The target was a DUF2116 family Zn-ribbon domain-containing protein from Archaea.

Target sequence: MNCEICGKSTDNYICDRCNRIMKKVIGEVGSDVWEKMDDCKYIYPMIRRVAEGDLRTQDVVNSILKGEID

Starting antibody Fv, numbered sequentially along each chain: VH: EVQLVESGGGLVKPGGSLRLSCAASGFPFEFFATHWVRQTPEKRLEWVATINLDGSKTYFPDSVKGRFTISRDNAKNSLYLQMNSLRAEDTAVYYCARKPRPALLPKRDRKKVWGQGTTVTVSS VL: DIVMTQTPLSLSVTPGQPASISCKSSQRLEERDGKKYLNWYLQKPGQSPQLLIYYGSNRASGVPDRFSGSGSGTDFTLKISRVEAEDVGVYYCMQNLNWRLTFGGGTKVEIK

Predicted starting complex, target first:
């Protein structure tokens, strides 16, 4: 099957690389912040850009903490 | 396709115990808070338990607190409800449910937030 | 806990006619983020509940646009612009403001 974030072939719904980036983002913002982000409309595009080298994980974390994505 | 499948229901006498399981598939289960919700014979919906994505926080209504515990195994995509000291008023269909996070799921599967349910009957 | 009061308890609707269901909460369901922590569910006969509306007014994917949610504060409404046969079932509101979920008592909708 294909990763829901980046589209690469994988055995899971989210490949290992995108999963690691997601977990790092959640770990940096904290689980309480993550649980309050009920509608993460743009999170997958941002994680894909980190996986592709266009953004850093910290850029996504900062956007979440500033409330610029939801 | 998104699925939540409950199991472990049955007939039990008052004071007895049951363990319910919920098998999740079709979505990245580890990123979702999950719940147990029950539907009484009178068709009322009652929240039973909540667990956050890593299992570090759990929440219960007073009616079941101290008798029920909730747990999850993200490696197995599974949610559990341990029910002890069962009472007649615990008779219900038990659903597992995930927190709706529409942006993390394929569009066609967003409304599938509940399983099919498993029936628990507490009767002497 | 937050009490959810749902009215009416039942509706009998002629096909093609509108229906409206009210849900009132004992506390405001809004946070400073502007979100309305109120969901609507439909349980069709013989099925489990399915999500119709989240955050007060957003339709879940695949829900027809004849369903609309509105309201703010403590007063919320689900409207069905033209009731169809497949809309029969029990409708529930639910709040998820504080992880201690509470539900309205349900509104049975049937075709007359």
């Amino acid at each position: 099957m294909n990763c829901e974030i980046c589209g690469k072939s994988t055995d899971n719904y989210i490949c290992d690389r995108c999963n690691r980036i997601m977990k790092k983002v959640i770990g940096e913002v904290g689980s309480d912040v993550w649980e309050k982000m009920d509608d993460c409309k743009y999170i997958y595009p941002m994680i894909r850009r980190v996986a592709e080298g266009d953004l850093r994980t910290q850029d996504v974390v900062n956007s979440i903490l500033k409330g610029e994505i939801d | 396709e998104v699925q939540l499948v409950e199991s472990g229901g049955g007939l039990v006498k008052p004071g007895g115990s049951l363990r319910l399981s919920c098998a999740a598939s079709g979505f990245p289960f580890e990123f979702f808070a999950t719940h147990w919700v029950r539907q009484t014979p009178e068709k009322r919906l009652e929240w039973v338990a909540t667990i956050n994505l890593d299992g570090s926080k759990t929440y219960f209504p007073d009616s079941v607190k101290g008798r029920f515990t909730i747990s999850r195994d993200n490696a197995k995509n599974s949610l559990y409800l341990q029910m002890n000291s069962l009472r007649a008023e615990d008779t219900a269909v038990y659903y597992c449910a995930r927190k709706p996070r529409p942006a993390l799921l394929p569009k066609r599967d967003r409304k599938k937030v509940w399983g099919q349910g498993t029936t628990v009957t507490v009767s002497s | 806990d937050i009490v959810m009061t749902q009215t009416p308890l039942s509706l009998s609707v002629t096909p093609g006619q509108p229906a409206s269901i009210s849900c009132k909460s004992s506390q405001r369901l809004e946070e400073r983020d502007g979100k309305k922590y109120l969901n609507w569910y439909l349980q069709k006969p013989g099925q489990s509940p399915q999500l119709l509306i989240y955050y007060g007014s957003n339709r879940a994917s695949g829900v027809p646009d004849r369903f609309s949610g509105s309201g703010s504060g403590t007063d919320f409404t689900l409207k069905i612009s033209r009731v169809e046969a497949e809309d029969v079932g029990v409708y529930y509101c639910m709040q998820n403001l504080n992880w201690r979920l509470t539900f309205g008592g349900g509104t049975k909708v049937e075709i007359k």

All structures and effects described here were predicted by computation, and none was measured in an experiment.

Step 1 tested heavy-chain F31M in CDR-H1, and the predicted effect was strongly negative. Phe31 had rested against Ile14, Met22 and Ile26 of the target, with its backbone hydrogen-bonded to Trp34. With methionine, the complex could not be modelled reliably. A flexible chain, although hydrophobic, was probably a poor replacement for a broad, rigid ring on this nonpolar patch.

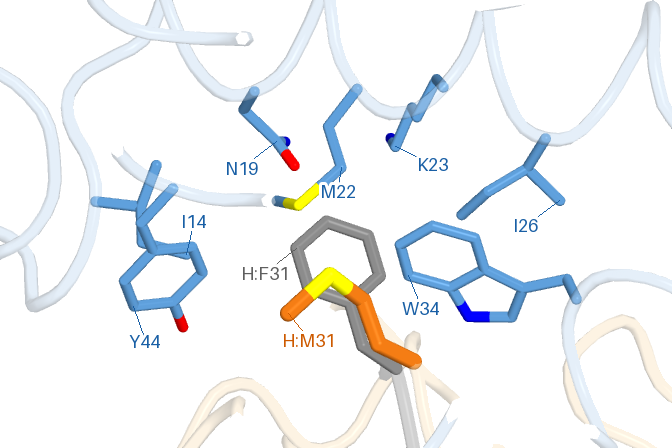
Heavy-chain F31M, with the old side chain in gray, the new one in orange and target residues, including Ile14, Met22 and Ile26, in blue. These views use one predicted model apiece and draw its polar contacts as dashes; the text follows the consensus of the predictions, so the two can differ.

Step 2 tested heavy-chain P100N in CDR-H3. Predicted affinity rose sharply, making this the running best. Pro100 had only grazed target Asp38, and Asn100 made no lasting contact with the target. The gains lay elsewhere: heavy-chain Glu30 and Asn52 settled against target Lys23 and Glu35, respectively, and heavy-chain Asp54 hydrogen-bonded to target Ser31. Removing proline's backbone constraint may have let the loops seat better.

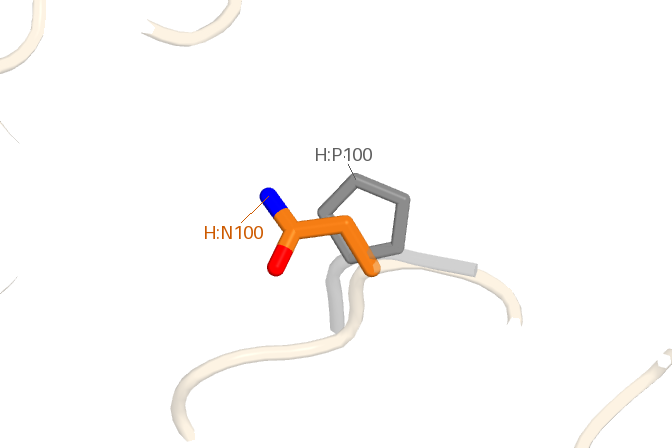
Heavy-chain P100N, with no target residue near enough to be drawn.

In step 3, heavy-chain P28S in CDR-H1 gave a design expected to be a much weaker binder than the running best. The proline ring had lain against target Tyr13 and Ile14, which serine hardly reached. The contacts just gained by heavy-chain Glu30 and Asp54 also disappeared. Here proline seemed to supply both nonpolar surface and a useful loop shape.

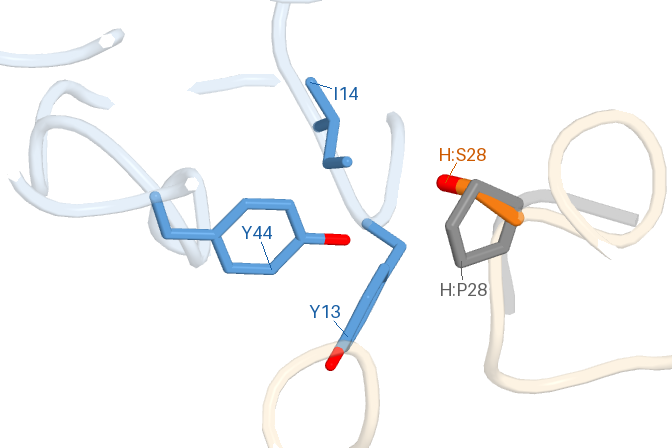
Heavy-chain P28S beside target Tyr13, Ile14 and Tyr44.

With heavy-chain P106Y in step 4, predicted affinity fell steeply. This CDR-H3 proline had leaned on target Tyr13, whereas tyrosine met target Tyr44 in a shifted pose. Some new contacts formed, but heavy-chain Pro28 also lost its hold on target Tyr13, suggesting that the larger ring displaced a favorable arrangement.

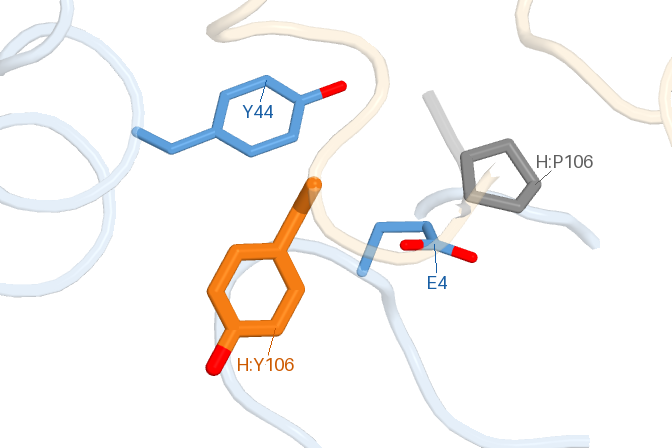
Heavy-chain P106Y near target Glu4 and Tyr44, with the old binder overlaid on the new pose.

Step 5 introduced heavy-chain L53H in CDR-H2. The predicted effect was positive, and the substitution joined P100N in the running best. Histidine kept leucine's contacts with target Ile26, Ser31, Trp34 and Glu35 and added a side-chain hydrogen bond to Glu35. A ring able to both pack and bond apparently suited this partly polar, helical surface. Meanwhile, heavy-chain Ser56 bonded to target Ser31, and heavy-chain Lys99 moved its salt bridge from target Glu35 to Asp38.

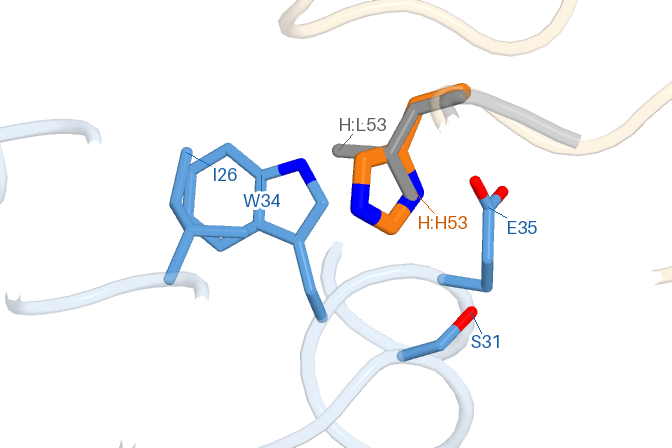
Heavy-chain L53H among target Ile26, Ser31, Trp34 and Glu35.

Heavy-chain A33Y in CDR-H1, tried in step 6, had a large negative predicted effect. Alanine had scarcely reached target Glu35, while tyrosine pressed against it and hydrogen-bonded to both it and the backbone of target Ser31. However, heavy-chain His53 lost its hydrogen bonds to that glutamate, and heavy-chain Asn52 lost its packing there. The bulky newcomer probably made its contacts at its neighbors' expense.

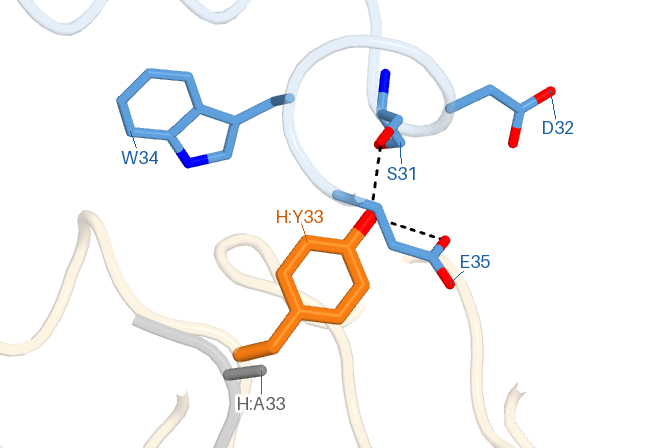
Heavy-chain A33Y with target Ser31, Asp32, Trp34 and Glu35.

Step 7, heavy-chain S56E in CDR-H2, left predicted affinity about level, so the running best stood. Serine's hydrogen bond to target Ser31 was lost, and glutamate found no stable partner. Either that bond was worth little, or a regained salt bridge between light-chain Lys35 and target Asp38 offset it.

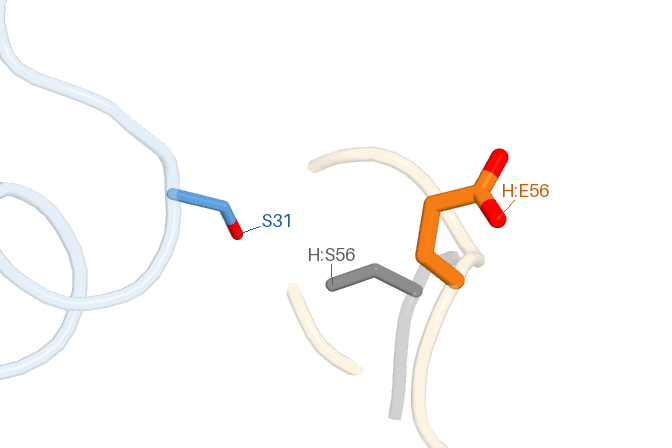
Heavy-chain S56E near target Ser31.

Step 8 placed heavy-chain L104F in CDR-H3, and predicted affinity fell a long way. Leucine had nestled against target Trp34, Cys40 and Tyr44, with its backbone hydrogen-bonded to Tyr44. Phenylalanine kept the packing and reached target Met22 as well, but the backbone bond vanished, as did the bond from heavy-chain Lys99 to the backbone of target Met37. The ring may have pushed the loop out of position.

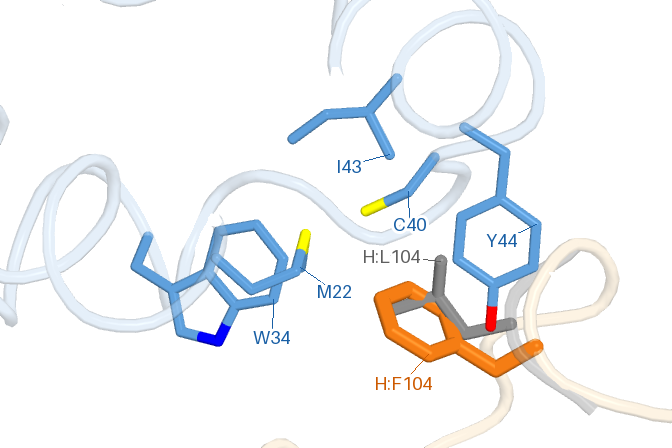
Heavy-chain L104F among target Met22, Trp34, Cys40 and Tyr44.

The design from step 9, carrying heavy-chain P106E, was expected to be a far weaker binder. Glutamate gave up proline's contact with target Tyr13, and a new salt bridge from heavy-chain Arg108 to target Glu4 did not compensate. Since tyrosine had also fared badly, the common cause was probably the loss of proline's packing or rigidity.

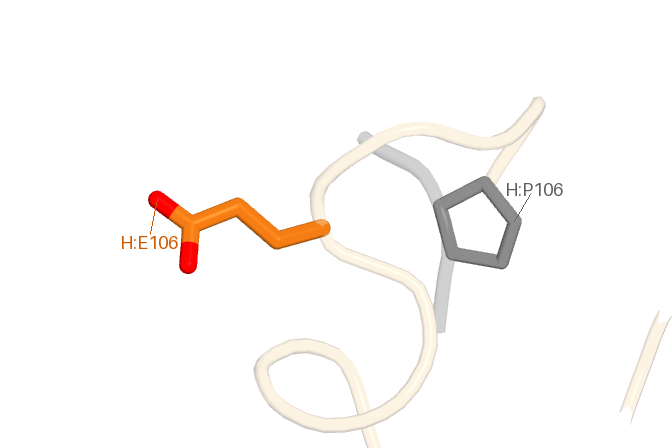
Heavy-chain P106E, with the old binder overlaid on the new pose and no target residue in range.

In step 10, heavy-chain E30D in CDR-H1 had a roughly neutral predicted effect and was not kept. The shorter aspartate preserved the salt bridge to target Lys23 but no longer lay along that lysine or hydrogen-bonded to target Asn19. This suggested that the extra reach of glutamate mattered little while the charge pair remained.

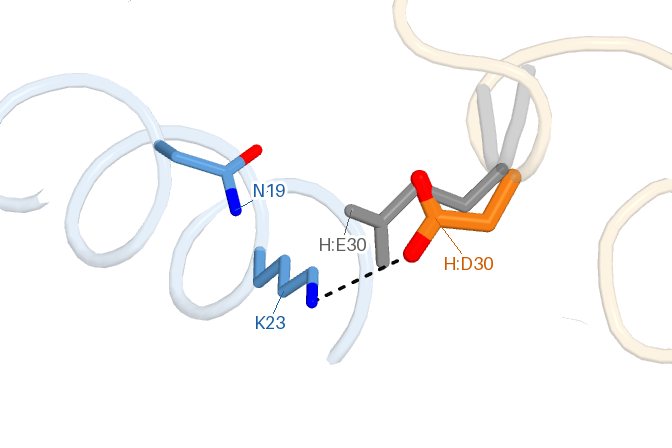
Heavy-chain E30D beside target Asn19 and Lys23.

Step 11 tested heavy-chain R101Y in CDR-H3, and predicted affinity fell sharply. Arginine had hydrogen-bonded to the target backbone at Trp34 and Met37 while resting on Trp34 and Cys40. Tyrosine kept the bond to Trp34 but merely lay against Met37, and heavy-chain Lys99 lost its own bond there. Despite new contacts farther along the loop, a lone hydroxyl apparently could not replace a guanidinium group, which can bridge backbone carbonyls.

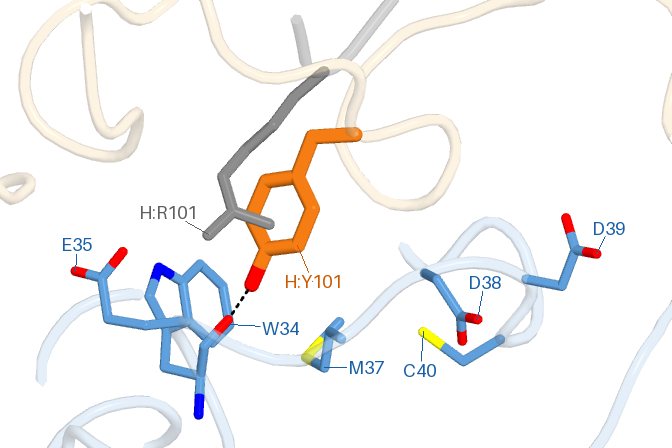
Heavy-chain R101Y with target Trp34, Met37, Asp38 and Cys40.

For heavy-chain F31S in step 12, the predicted effect was heavily negative. As with methionine, no trustworthy bound structure emerged, so there were no new contacts to examine. Serine offered little to cover target Ile14, Met22 and Ile26, and the two results together pointed to a need for phenylalanine's size and shape.

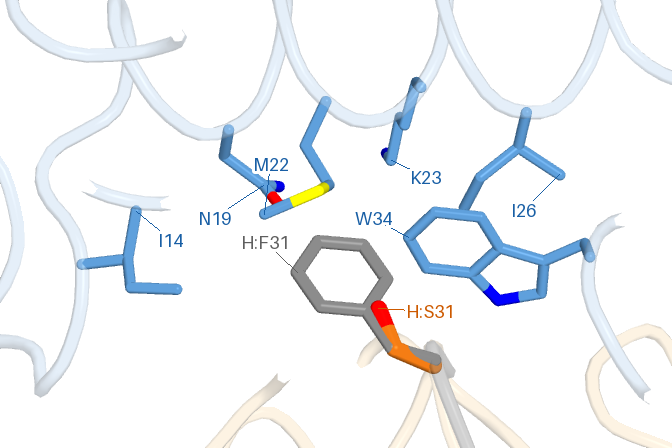
Heavy-chain F31S near target Ile14, Met22, Ile26 and Trp34.

Step 13 made heavy-chain H53K, which was expected to be a much weaker binder. Lysine formed a salt bridge with target Glu35 and a hydrogen bond with target Ser31, but it abandoned target Ile26, which both leucine and histidine had touched. Heavy-chain Ser56, Lys99 and Arg101 also lost contacts. Complementary charge seemed unable to make up for a poorer fit.

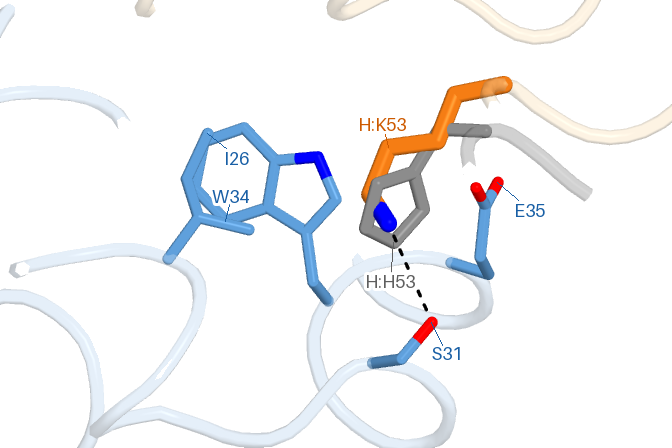
Heavy-chain H53K among target Ile26, Ser31, Trp34 and Glu35.

With heavy-chain N52Y in step 14, predicted affinity rose, and the running best took on this CDR-H2 substitution. Asparagine had touched only target Glu35, whereas tyrosine spread across target Ser31, Asp32 and Glu35 and hydrogen-bonded to Asp32. Heavy-chain Lys99 and Arg101 also gained salt bridges to target Glu35. Unlike tyrosine at heavy-chain position 33, this ring left the bonds of heavy-chain His53 intact, which may explain the difference.

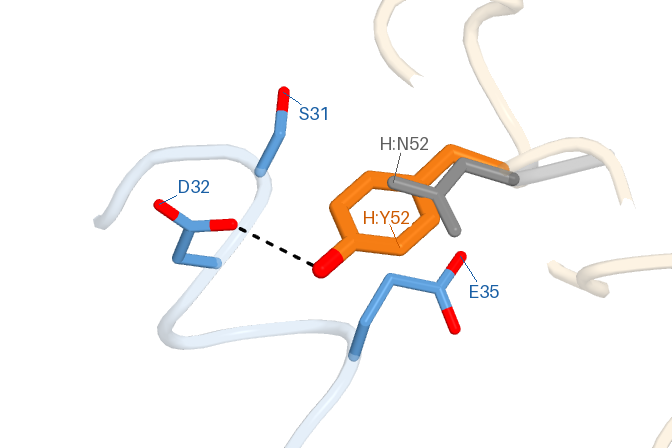
Heavy-chain N52Y beside target Ser31, Asp32 and Glu35.

Step 15 tried heavy-chain L104M. Predicted affinity was essentially unchanged, and leucine stayed. Methionine reproduced the packing against target Trp34, Cys40 and Tyr44, along with the backbone hydrogen bond that phenylalanine had lost. The site thus appeared to accept either aliphatic chain more readily than a rigid ring.

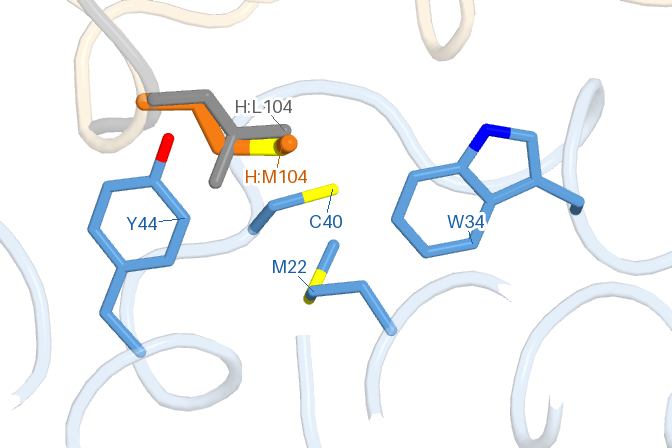
Heavy-chain L104M among target Met22, Trp34, Cys40 and Tyr44.

In step 16, heavy-chain F32Y in CDR-H1 had a negative predicted effect. Both rings only brushed target Glu35, so direct contacts did not explain the result. The cost may have been indirect, since heavy-chain Arg101 lost its packing against target Asp38 and heavy-chain Ala103 lost a backbone-to-backbone hydrogen bond with target Asp39.

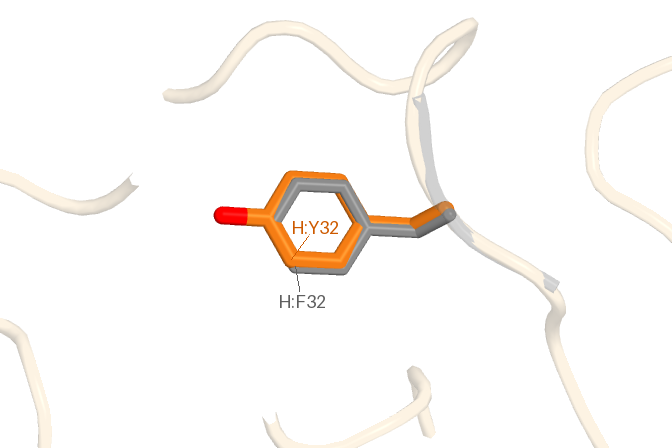
Heavy-chain F32Y, with no target residue close enough to appear.

The best design overall carried heavy-chain N52Y+L53H+P100N. Its interface was modelled with confidence, and it was expected to be a much stronger binder than the starting antibody.

Final sequence: VH: EVQLVESGGGLVKPGGSLRLSCAASGFPFEFFATHWVRQTPEKRLEWVATIYHDGSKTYFPDSVKGRFTISRDNAKNSLYLQMNSLRAEDTAVYYCARKNRPALLPKRDRKKVWGQGTTVTVSS VL: DIVMTQTPLSLSVTPGQPASISCKSSQRLEERDGKKYLNWYLQKPGQSPQLLIYYGSNRASGVPDRFSGSGSGTDFTLKISRVEAEDVGVYYCMQNLNWRLTFGGGTKVEIK

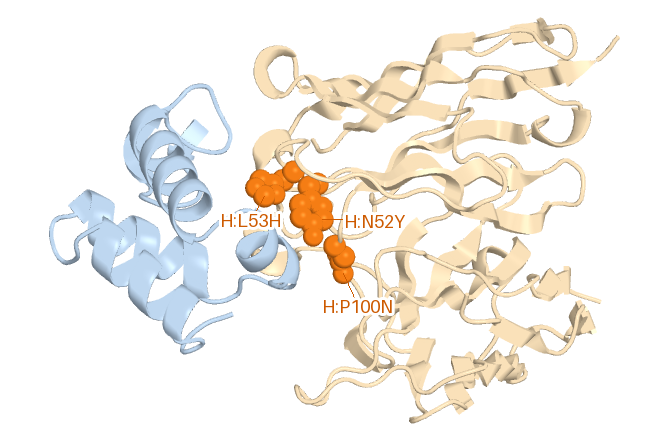
The final complex, with the target in pale blue, the binder in pale orange and heavy-chain N52Y+L53H+P100N as orange spheres.

The predictions favored an interface carried mainly by the heavy chain. On the nonpolar side, they preferred heavy-chain Phe31 against target Met22 and Ile26, heavy-chain Pro28 and Pro106 against target Tyr13, and leucine or methionine at heavy-chain position 104 against target Trp34 and Tyr44. Along the acidic target stretch from Ser31 to Asp39, they favored rings that both packed and hydrogen-bonded, heavy-chain Tyr52 and His53, together with heavy-chain Lys99 and Arg101, which engaged carboxylates and backbone alike. Asparagine was preferred to proline at heavy-chain position 100, and either acid served at heavy-chain position 30. Light-chain Lys35, Tyr55 and Trp99 added contacts but were never varied.

In the heavy chain, the predictions argued against replacing Pro28, Phe31, Arg101 or Pro106, and against tyrosine at 32 or 33, lysine at 53 and phenylalanine at 104. A new contact tended to be favored only when the surrounding packing and backbone hydrogen bonds survived.